# Designing an antibody against Moraxella peptidase M15

The target is peptidase M15 from Moraxella, possibly a single domain of it: MNNVKLSNNFWLSELTVSQTAARHGIDNTPSTAELNNLKESCENLWQPVREILGKPMLISSGYRSPTVNARVGGSRTSAHCYGYAIDFTCPSFGTPAEIARFLSKELPKRGILYDQIIMEFGRWVHLSYKAPDGRQRKMIFDIT

The starting antibody Fv, numbered sequentially along each chain (H: marks heavy-chain residues, L: light-chain residues, and target residues have no prefix), is: VH: EVQLVESGGGLVQPGGSLRLSCAASGYTFTTGEMHWVRQAPGKGLEWIGGIDPLYDKTIFSPKFKGRFTISADTSKNTAYLQMNSLRAEDTAVYYCARQDPNGYFDYWGQGTLVTVSS VL: DIQMTQSPSSLSASVGDRVTITCRASSSLLLLKVHWYQQKPGKAPKLLIYSTIILQSGVPSRFSGSRSGTDFTLTISSLQPEDFATYYCQQNVEYDTFGQGTKVEIK

All structures and binding effects here are a model's predictions, not measurements.

## 1. H:D100L

Problem: What is the predicted consequence of H:D100L for binding?

Solution: Greatly reduced binding. In CDR-H3, H:D100 forms a salt bridge with R137. With leucine, the model finds no reliable placement for the antibody. Leucine is similar in size but uncharged, which suggests that this basic patch needs an acidic partner.

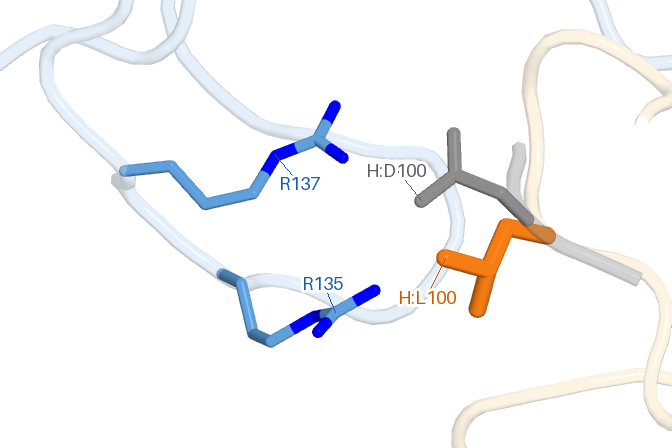
H:D100L near R135 and R137, with the old side chain gray, the new one orange and target residues blue. The close-ups each come from a single predicted structure, whose polar contacts are dashed; the text goes by what most predictions agree on, which may be fewer bonds.

## 2. H:Y55N

Problem: How would binding shift if the antibody took on H:Y55N?

Solution: It would probably not shift. H:Y55, in CDR-H2, rests against Y82 and hydrogen-bonds to the P132 backbone. The shorter asparagine keeps no lasting contact, so the tyrosine apparently contributes little overall.

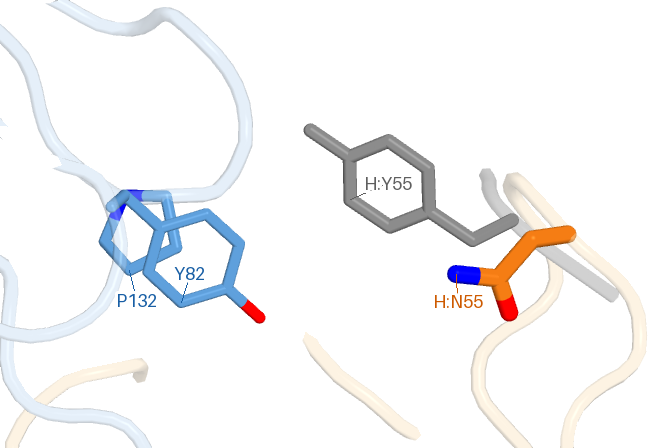
H:Y55N beside Y82 and P132.

## 3. H:Y55W

Problem: Is H:Y55W an improvement over the running best?

Solution: No, it is a predicted step backward. Tryptophan only grazes Y82 and P132, and the hydrogen bond disappears. Since asparagine gives up these contacts harmlessly, the cost may come from accommodating a bulky, rigid ring.

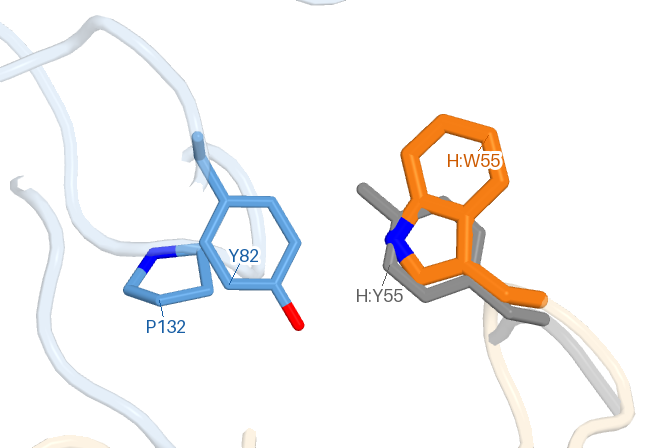
H:Y55W beside Y82 and P132.

## 4. L:L31A

Problem: Does L:L31A bind less well than the running best?

Solution: Yes, far less well in the prediction. L:L31, in CDR-L1, nestles against V72, G74 and W124, while its backbone hydrogen-bonds to that of V72. The alanine candidate has no dependable pose. A methyl group is probably too small to fill this largely nonpolar site.

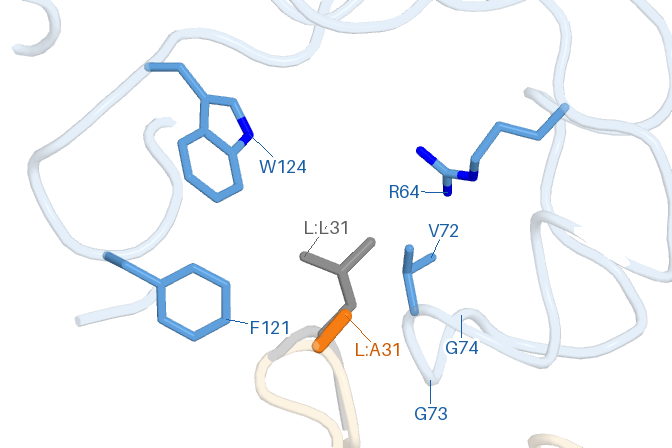
L:L31A laid onto the earlier design's pose, near V72, G73, G74, F121 and W124.

## 5. L:L31H

Problem: What does L:L31H do to predicted binding?

Solution: It reduces it sharply, again leaving the complex uncertain. Histidine has bulk, but it is flat and polar. Together with alanine, this suggests that the site by V72 and W124 needs both leucine's size and its hydrophobic character.

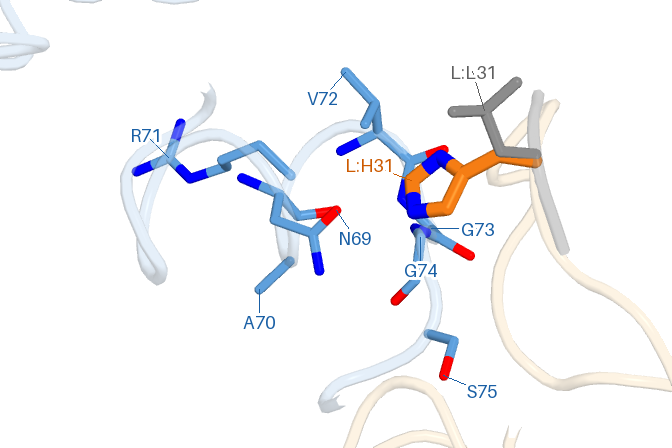
L:L31H laid onto the earlier design's pose, beside the target stretch from N69 to S75.

## 6. L:E94L

Problem: How would binding respond to L:E94L?

Solution: It would likely weaken. In CDR-L3, glutamate and leucine both lie against A70, and the leucine's backbone adds a hydrogen bond to R76. Elsewhere, L:I54 gains contact with I143, while L:L30 loses W124. These changes do not clearly explain the decline, though removing an acid near an arginine-bearing loop may contribute.

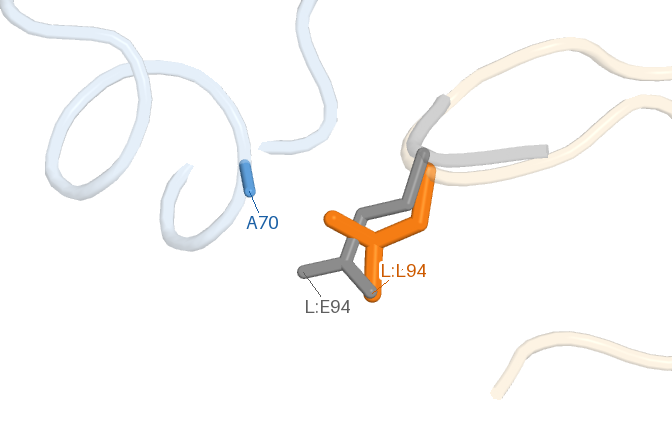
L:E94L next to A70.

## 7. H:D100E

Problem: Does H:D100E improve on the running best?

Solution: Yes, the model predicts an improvement. Aspartate pairs only with R137, whereas glutamate forms salt bridges with R135 as well as R137. H:N102 also gains a hydrogen bond to R137. Glutamate keeps the charge that leucine lacks, and its extra methylene presumably supplies the reach. H:D100E is carried forward into the running best.

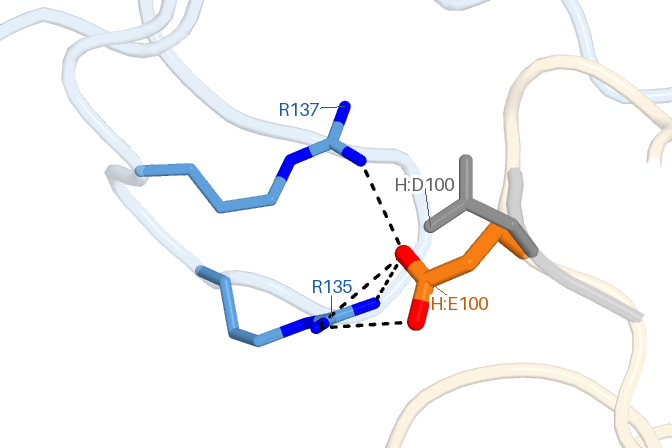
H:D100E with R135 and R137.

## 8. L:V93N

Problem: Does L:V93N weaken binding relative to the running best?

Solution: No, it is expected to bind about as well. L:V93, in CDR-L3, touches A70 and G73. Asparagine keeps the G73 contact and hydrogen-bonds to the backbones of A70 and G74. Both residues make a main-chain hydrogen bond with R76. The new polar bonds may merely offset the cost of stripping water from the amide. Valine stays.

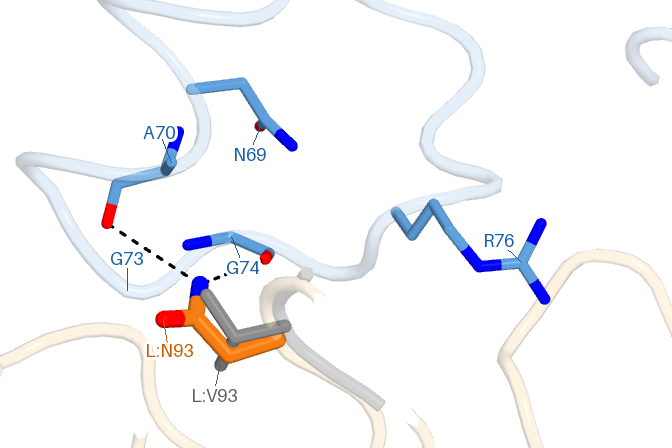
L:V93N among N69, A70, G73, G74 and R76.

## 9. L:L30E

Problem: What is the expected effect of L:L30E on binding?

Solution: Essentially none. L:L30, in CDR-L1, leans on W124, while glutamate instead forms a salt bridge with R123. A hydrophobic contact seems to be exchanged for an ionic one of similar worth. Leucine stays.

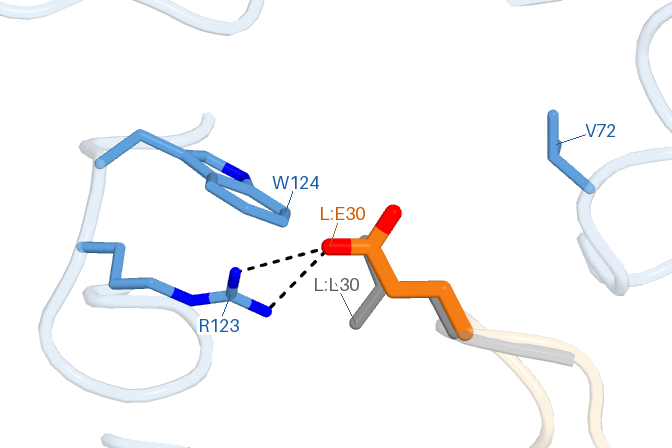
L:L30E near V72, R123 and W124.

## 10. H:Y55R

Problem: How would binding change with H:Y55R?

Solution: It would probably strengthen. Like tyrosine, arginine lies against Y82 and hydrogen-bonds to the P132 backbone. In CDR-H3, the backbone hydrogen bond to T77 passes from H:P101 to H:N102, which releases R137.

Such similar contacts leave the gain unexplained. Perhaps a long, flexible, cationic side chain suits an aromatic ring and a backbone carbonyl better. H:Y55R joins H:D100E in the running best.

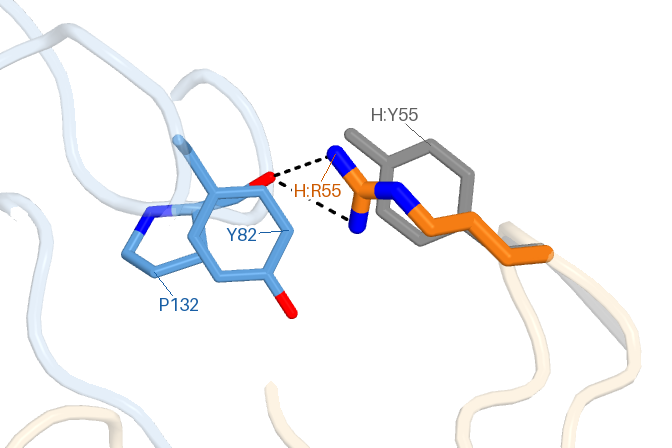
H:Y55R beside Y82 and P132.

## 11. L:N92G

Problem: Is L:N92G an advance on the running best?

Solution: No, it is a large predicted setback. L:N92, in CDR-L3, sits against S75 and hydrogen-bonds to it, while its backbone pairs with that of R76. With glycine, the model cannot settle on a binding mode. Glycine removes the side chain and may also loosen the loop that holds the backbone in place.

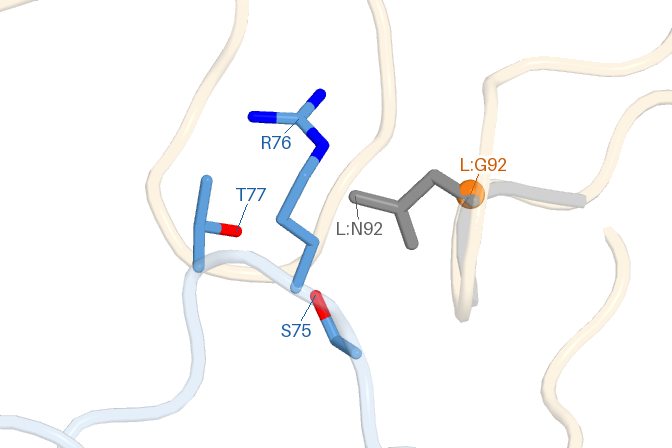
L:N92G laid onto the earlier design's pose, near S75, R76 and T77.

## 12. L:L32H

Problem: Does L:L32H bind less well than the running best?

Solution: Yes, according to the model. L:L32, in CDR-L1, makes a main-chain hydrogen bond with G73. Histidine instead touches G73 and hydrogen-bonds to the V72 backbone. L:L30 loses W124, and L:V93 loses its backbone bond with R76. Meanwhile, H:P101 takes back the T77 bond from H:N102, which regains R137. The ring probably disturbs the light chain's close fit along this target loop.

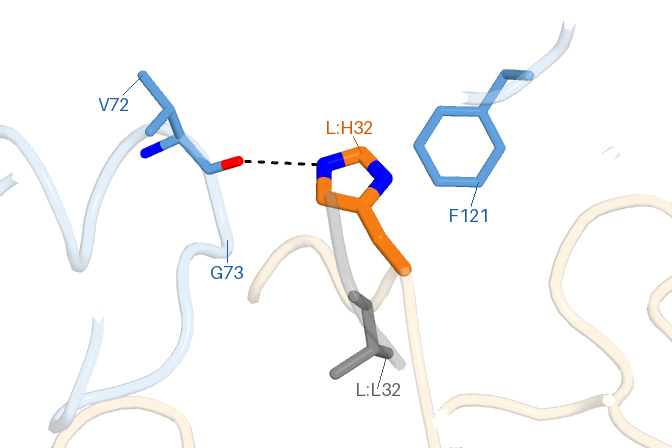
L:L32H near V72, G73 and F121.

## 13. H:D52S

Problem: What consequence is predicted for H:D52S?

Solution: Binding is about unaltered. Neither aspartate nor serine at this CDR-H2 position touches the target consistently, so there is presumably little to gain or lose. Aspartate stays.

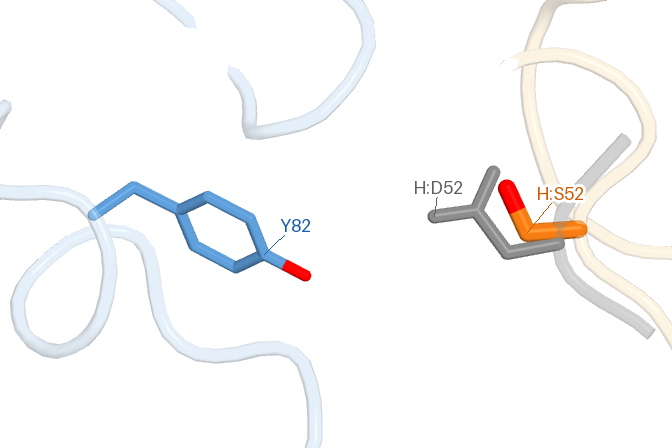
H:D52S in the vicinity of Y82.

## 14. H:R55F

Problem: How would binding shift if the antibody took on H:R55F?

Solution: It would likely weaken. Phenylalanine still meets Y82, but it cannot donate arginine's hydrogen bond to P132. The T77 bond returns to H:P101, and H:N102 regains R137. H:R98 also no longer sits close to the like-charged R135, yet that relief is not enough. The result fits the idea that arginine's flexible, charged donor serves better here than an aromatic ring.

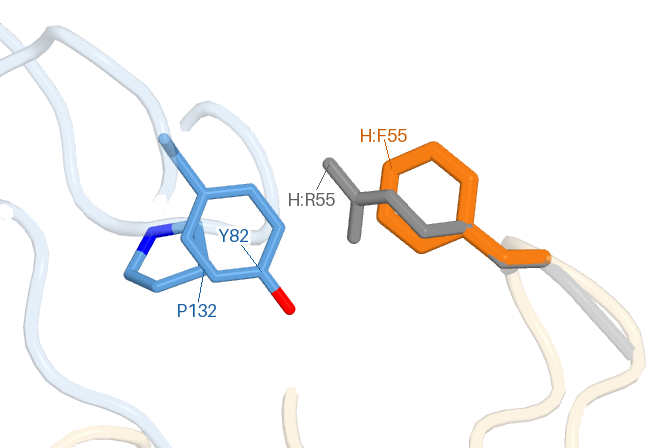
H:R55F beside Y82 and P132.

## 15. H:E33Q

Problem: Is H:E33Q an improvement over the running best?

Solution: No, it is predicted to be on par. H:E33, in CDR-H1, forms a salt bridge with R76, whereas glutamine only brushes T77. Again H:P101 takes over the T77 bond and H:N102 regains R137. The bridge may be dispensable because L:D96 and H:Q99 still engage R76. Glutamate stays.

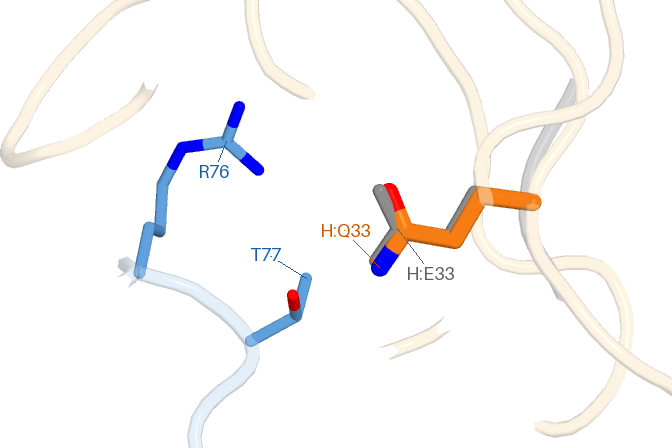
H:E33Q near R76 and T77.

## The resulting design

The best design overall carries H:D100E and H:Y55R. It is predicted to bind far better than the starting antibody, with a confidently modelled interface.

Its sequence is: VH: EVQLVESGGGLVQPGGSLRLSCAASGYTFTTGEMHWVRQAPGKGLEWIGGIDPLRDKTIFSPKFKGRFTISADTSKNTAYLQMNSLRAEDTAVYYCARQEPNGYFDYWGQGTLVTVSS VL: DIQMTQSPSSLSASVGDRVTITCRASSSLLLLKVHWYQQKPGKAPKLLIYSTIILQSGVPSRFSGSRSGTDFTLTISSLQPEDFATYYCQQNVEYDTFGQGTKVEIK

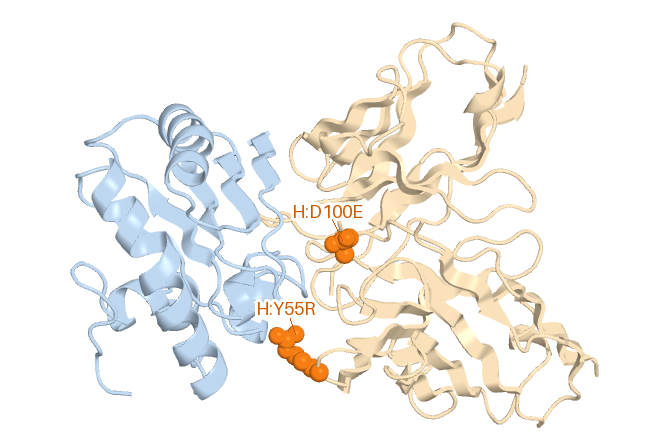
The whole final complex, with the target pale blue, the antibody pale orange and the side chains that differ from the start as orange spheres.

## What this target wants from a binder

The predictions favor an acid at H:100, preferably glutamate, which reaches both R135 and R137. At H:55 they favor arginine, against Y82 and the P132 backbone.

They also favor preserving the light chain's hold on the loop from V72 to R76. This means leucine at L:31 against V72 and W124, asparagine at L:92 beside S75, and leucine at L:32 with its backbone bonded to G73. Other modelled contacts, including L:D96 with R76, L:K33 with E120 and the hydrophobic contacts with F141 and I143, remain untested.

The substitutions to avoid most, by these predictions, are leucine at H:100, alanine or histidine at L:31, and glycine at L:92. Tryptophan or phenylalanine at H:55, histidine at L:32 and leucine at L:94 carry smaller costs. H:33, H:52, L:30 and L:93 each tolerate the substitution tried, and the candidates at L:30 and L:93 show that a new salt bridge or hydrogen bond need not improve predicted binding.